# Mutating a nanobody against the DAC domain of DisA

The site on the DAC domain of *Clostridium botulinum* DNA integrity scanning protein DisA mixes hydrophobic side chains with charged ones and with exposed backbone. A binder must cover the greasy surfaces without stranding polar groups away from water.

Target sequence: DKELMNILKIMAPGTPLREGLENILRAKTGGLLILGDSDQILKLVDGGFKINSEYSPSYVYELAKMDGSIVLSSDLKKILCANAQLIPDSSIPTFETGTRHRTADRVAKQTGAIVIAISQRRNIITVYKGGIKYVLRDS

Starting nanobody: QLQLVESGGGLVQAGGSMRLSCAASGFTLTGPSGWHRQAPGKQRELVAKIDRGETDYDDSVKGRFTISRDNTKNTVYLQMNSLKVEDTAVYYCAAEHERYGLLYEYWGQGTQVTVSS

Here is the predicted structure of the unmutated complex.
């Protein structure tokens, strides 16, 4: 399945993205990351700090300590901003119950972007894309 | 062909009752499933959700609506009692289905519920 393969490639063990996500999970800070910088995505981003640095697993670890979201460039090589609020269309339906996960699901449906929510409480990383959900658990 | 088909909608007087059904075909209901509604000019809202016996309801319908699932019929139901004009909406069934390690969200086409005074 093309969609599964794309998600698995991005989330593969040993990739810099996967390493960053695992660091955030182990730091128990939670996180919300959106992968992409199209105009449609940037229209949903409100506030935050402009970072514009090269992507680093250690940088996202530190940035996730702030509330809000981290926006990564479409090629995943840069951290564009952090501490940003994502404001999706609230009429977009979602089965999720927590605010972070509801936002992630809606943004992914609205934009087609990959959005990642990290729950420290449940020790899971959830990947959303266009109504598809993939759950990674760290045992 | 994976799909959800709603039935049971229609016209009902305020104070009345109605039962909506949503049958799944092409897959077995094992994950979260539920109902959303959209009134004219209004935003879509979650009405009720059921997942492994755990239910969750919008505050506006608590005590009046009951969601249930019959695994032998592969169907999720919404029992609506004490209906109000404000419940008038198109009701959509939705469910999650796991395929190849991914969770896919499926939606029905909707069924109209109209509550007259």

Numbering is sequential along each chain and follows no antibody scheme. All structures and effects on binding described here were computed rather than measured.

At the start, the nanobody's CDR3 ran along target G131 to Y134, while framework and CDR residues surrounded target F95 in a loop. Each variant was compared with the working design, the best so far, and only improvements were carried forward.

## Y104H

Binder Y104, in CDR3, rested against target I132. Y104H yielded a binder predicted to grip the target less firmly. Histidine still reached I132, and binder L46 gained contact with target F95, so the contacts alone did not explain the loss.

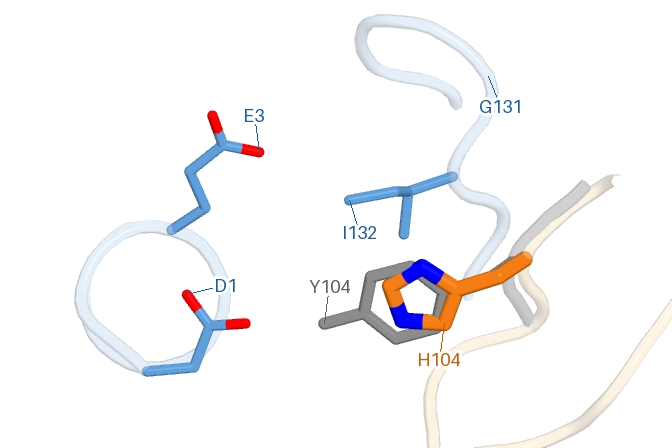
Y104H is shown with the old side chain in gray, the new one in orange, and target D1, E3, G131 and I132 in blue. Only one of the repeated predictions is pictured each time, with dashes for its possible hydrogen bonds; the text goes by what most predictions agree on, which may be fewer bonds.

## L103D

In CDR3, L103 lay against target K133, and their backbones shared a hydrogen bond. The L103D change seemed to hurt predicted binding. No reliable pose emerged, but aspartate may have been a poor substitute for nonpolar packing along the lysine.

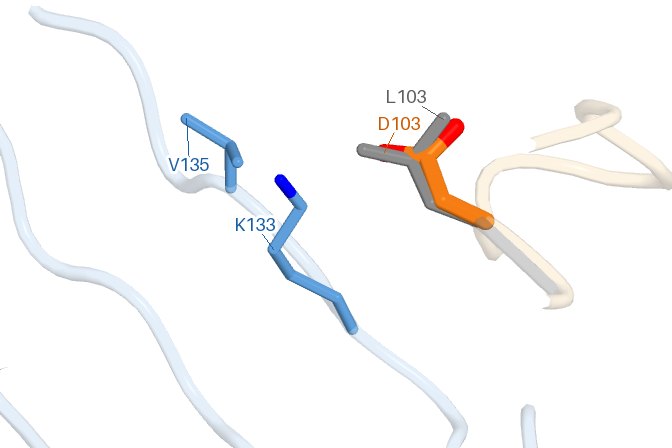
L103D is shown beside target K133 and V135.

## A95W

Binder A95, in CDR3, only grazed target F95. A95W left the nanobody an about equally good binder in the model. Tryptophan made hardly more contact, suggesting that this position was poorly placed to use extra bulk.

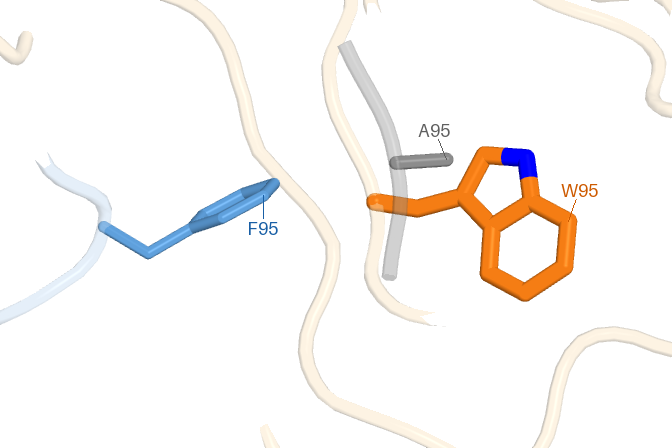
A95W is shown with target F95.

## Y100P

CDR3 residue Y100 made marginal contact with target L4. Computed binding for Y100P was likely worse than that of the working design. The complex could not be modelled confidently; proline may have restricted the loop's backbone unfavorably.

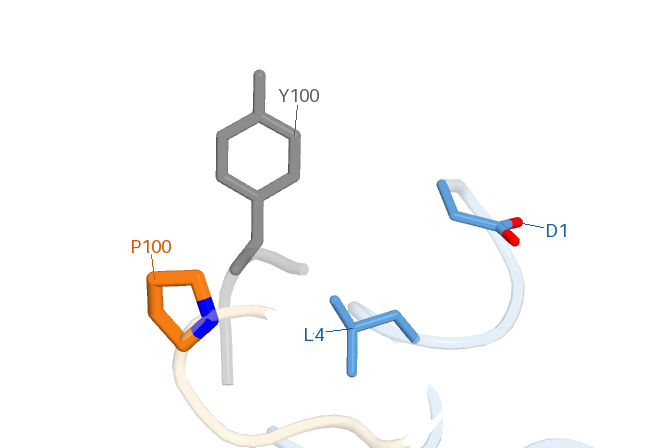
Y100P appears with target D1 and L4.

## Y104L

Binder Y104 leaned on I132 in the target's strand. Y104L yielded a binder expected to hold the target far less firmly. Without a trustworthy pose the cause was unclear, though this version of CDR3 may have relied on the tyrosine for support.

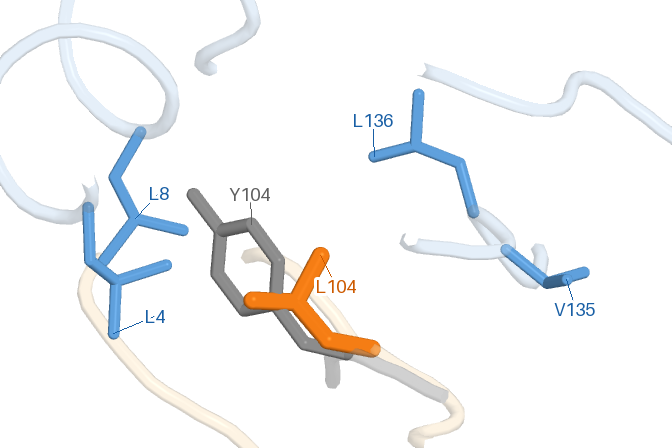
Y104L is shown with target L4, L8, V135 and L136, with the old binder laid onto the new pose.

## L102V

Binder L102, in CDR3, bridged target L4 in a helix and I132 and Y134 in the strand. The L102V change seemed to hurt predicted binding badly. No dependable structure resulted. The shorter, beta-branched valine perhaps could not span this hydrophobic patch.

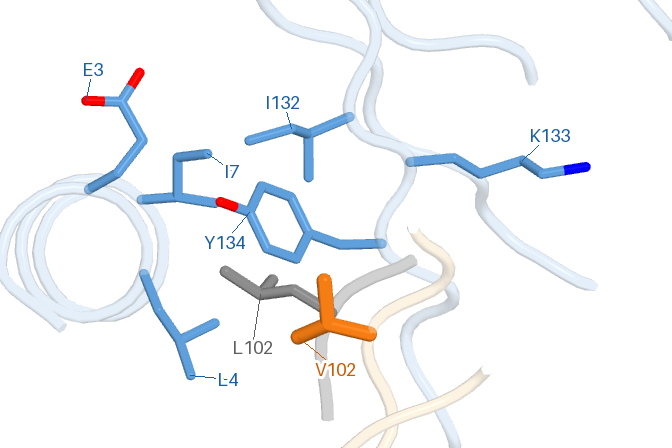
L102V is shown among target residues including L4, I132 and Y134.

## L102M

Methionine next replaced the same leucine, which touched target L4, I132 and Y134. L102M left the nanobody a far weaker predicted binder, with an uncertain placement. Hydrophobicity alone was apparently insufficient, and leucine's shape may have fitted better than a flexible, unbranched chain.

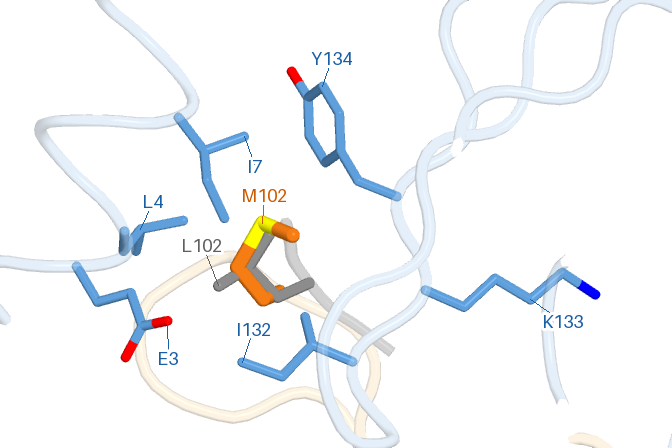
L102M appears near target L4, I7, I132 and Y134.

## L102F

This mutation put an aromatic ring where binder L102 met target L4, I132 and Y134. Modelled binding for L102F was likely worse than the working design's. Phenylalanine kept those partners and added target I7 and L8, but binder H36 lost contact with target F95. The larger ring may have shifted the nanobody's seating.

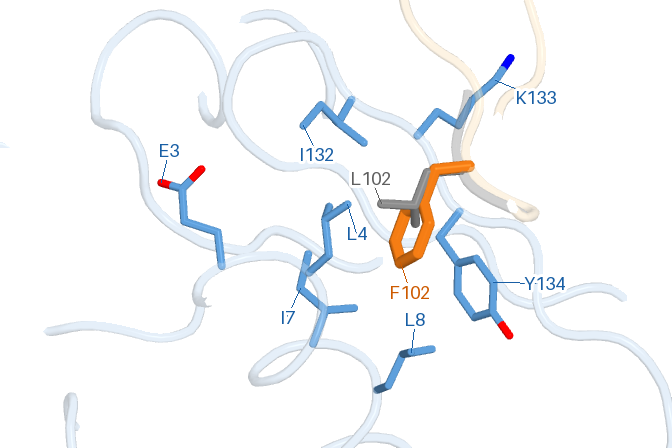
L102F is shown with target L4, I7, L8, I132 and Y134.

## E96F

Binder E96, in CDR3, touched target F95 and formed a salt bridge with target K133, while lying near the target's own E96. E96F yielded a binder predicted to grip far more firmly, and it became the working design.

Phenylalanine packed against both F95 and K133, and binder Y100 settled onto target L4. Relief of charge repulsion, together with nonpolar packing, probably outweighed the lost salt bridge.

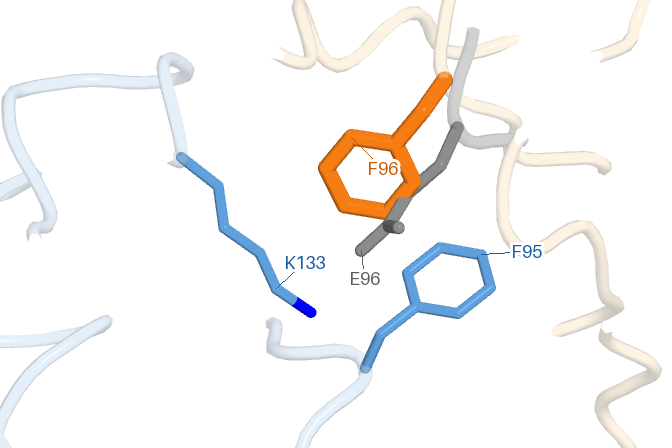
E96F is shown beside target F95 and K133.

## A95G

Binder A95 still only brushed target F95. The A95G change seemed to do nothing appreciable to predicted binding. Glycine remained just as peripheral, although some contacts shifted elsewhere. Along with A95W, this suggested a side chain of little importance to the interface.

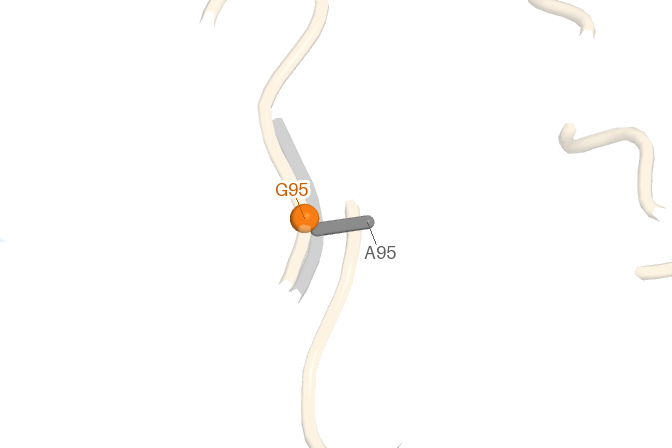
A95G is shown with no target residue close enough to draw.

## S33I

In CDR1, S33 sat at the fringe of target F95. S33I left the nanobody about as good a binder by prediction. Isoleucine also scarcely reached the ring, so its added hydrophobic surface presumably went unused.

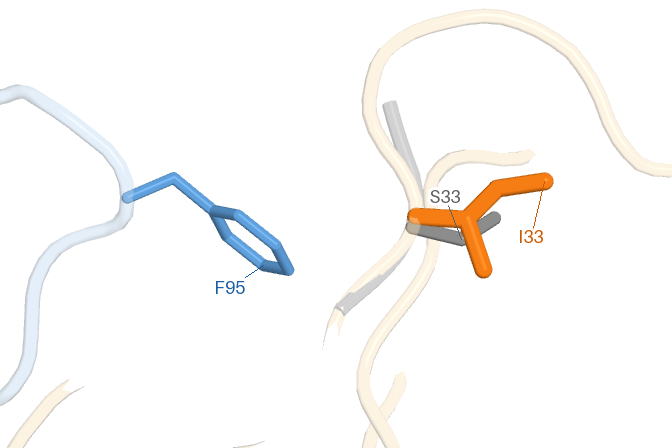
S33I appears with target F95.

## K49L

Binder K49, in CDR2, lay against target F95 and hydrogen-bonded to its backbone. Computed binding for K49L was likely far worse than that of the working design. Leucine preserved the packing but lost the hydrogen bond, and the bond from binder Q43 to target S90 also disappeared. Lysine's polar tip probably helped anchor this loop.

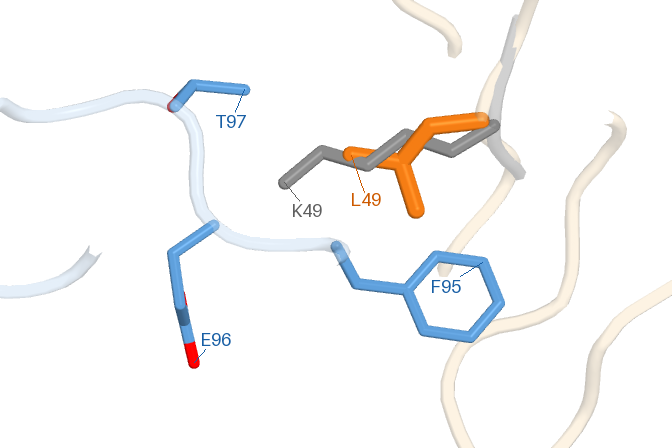
K49L is shown with target F95, E96 and T97.

## P32V

CDR1 residue P32 made only glancing contact with target F95. P32V yielded a binder expected to hold the target more firmly, and the mutation was kept. Valine now packed against F95, as did binder L46, while binder W107 lost that contact. Better side-chain fit or release of proline's backbone constraint could explain the gain.

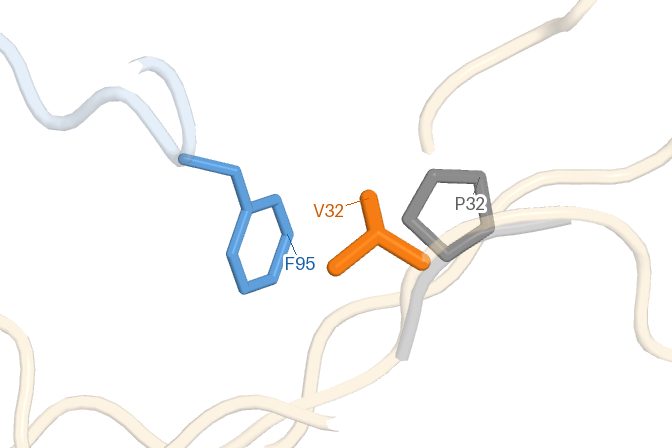
P32V is shown beside target F95.

## G31H

Binder G31, in CDR1, had no consistent partner on the target. The G31H change seemed to make little difference to modelled binding. Histidine found no partner either, which probably explained the indifference, although binder V32 lost its packing against target F95.

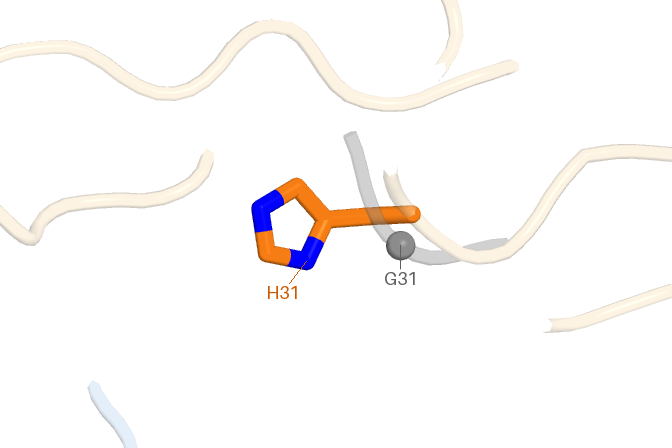
G31H is shown without target residues, as none lies close enough.

## F96Y

Binder F96 rested on target F95. F96Y left the nanobody a roughly equal binder in the prediction, so phenylalanine stayed. Tyrosine contacted target F95 and K133, and its hydroxyl apparently brought no net benefit.

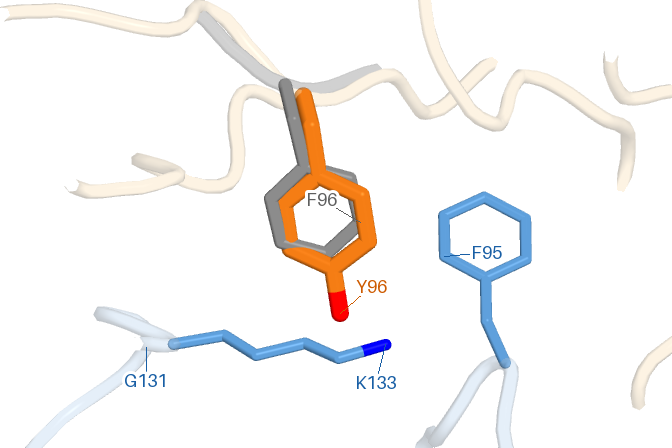
F96Y appears with target F95, G131 and K133.

## D56Y

In CDR2, D56 hardly reached target T97. Predicted binding for D56Y was likely better than that of the working design, and the mutation was carried forward. Tyrosine packed against T97, its ring plausibly covering loop surface that the short, charged aspartate could not.

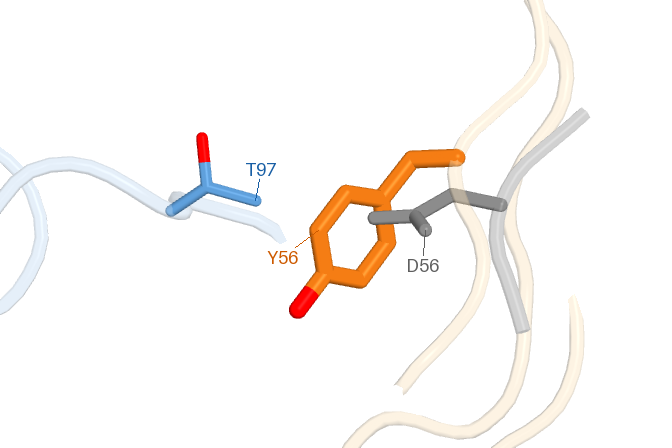
D56Y is shown beside target T97.

## F96L

In this working design, binder F96 touched target F95 and K133. F96L yielded a binder modelled to grip about as firmly, and it was not adopted. Leucine retained only F95, and binder E105 lost its backbone bond to target G131, while binder Y104 gained target L4. An aromatic ring thus seemed optional at position 96.

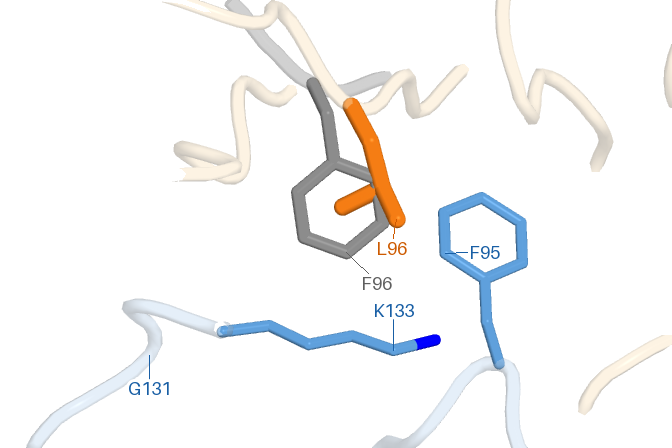
F96L is shown with target F95, G131 and K133.

## Y104L with P32V/D56Y/E96F

Binder Y104 still lay against target I132 when leucine was tried again. This time the Y104L change seemed to help predicted binding, and it was kept.

Leucine packed against target L4 instead, while binder Y100 hydrogen-bonded to target D1 and contacted both D1 and M5. The intervening mutations may have let CDR3 settle toward the helix, but no variant isolated which of them mattered.

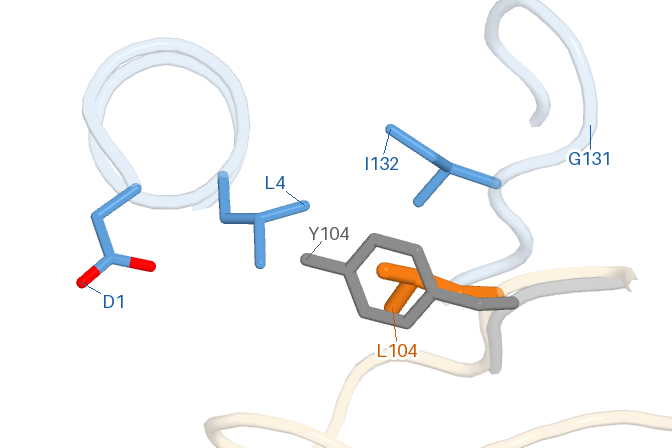
Y104L is shown with target D1, L4, G131 and I132.

## P32V/D56Y/E96F/Y104L

The best design of the series combined P32V/D56Y/E96F/Y104L. Its interface was modelled with confidence, and its predicted binding was far better than that of the start.

Final nanobody: QLQLVESGGGLVQAGGSMRLSCAASGFTLTGVSGWHRQAPGKQRELVAKIDRGETYYDDSVKGRFTISRDNTKNTVYLQMNSLKVEDTAVYYCAAFHERYGLLLEYWGQGTQVTVSS

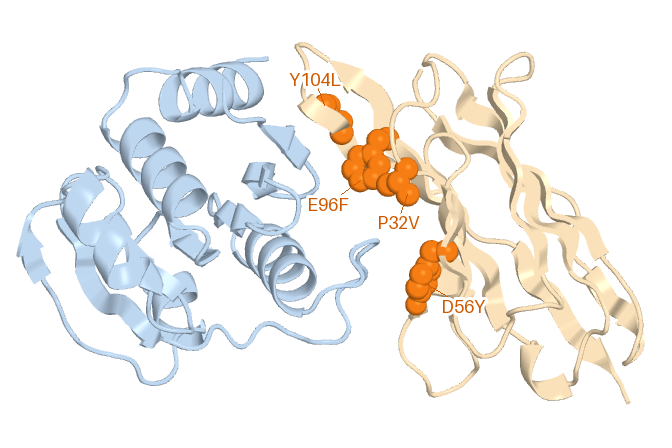
The whole final complex shows the target in pale blue, the binder in pale orange, and side chains that differ from the start as orange spheres.

## What this target wants from a binder

Around target F95, the predictions favored an uncharged, largely hydrophobic side chain at binder position 96, where phenylalanine, tyrosine and leucine fared alike. They also favored valine at 32, tyrosine at 56 against target T97, and lysine at 49 to bond with the loop's backbone.

Along the target's strand and helix, leucine at binder position 102 outranked every replacement tried. Binder L103 and E105 supplied backbone hydrogen bonds, with E105 also pairing with target K109, and binder Y100 covered the start of the target chain. Leucine at 104 was favored only in the later background, so a mutation's value could depend on the rest of the design.

The predictions argued against acidic residues at binder positions 96 and 103, proline at 100, and giving up the hydrogen bond at 49. The mutations tried at 31, 33 and 95, which scarcely engaged the target, offered no clear gain.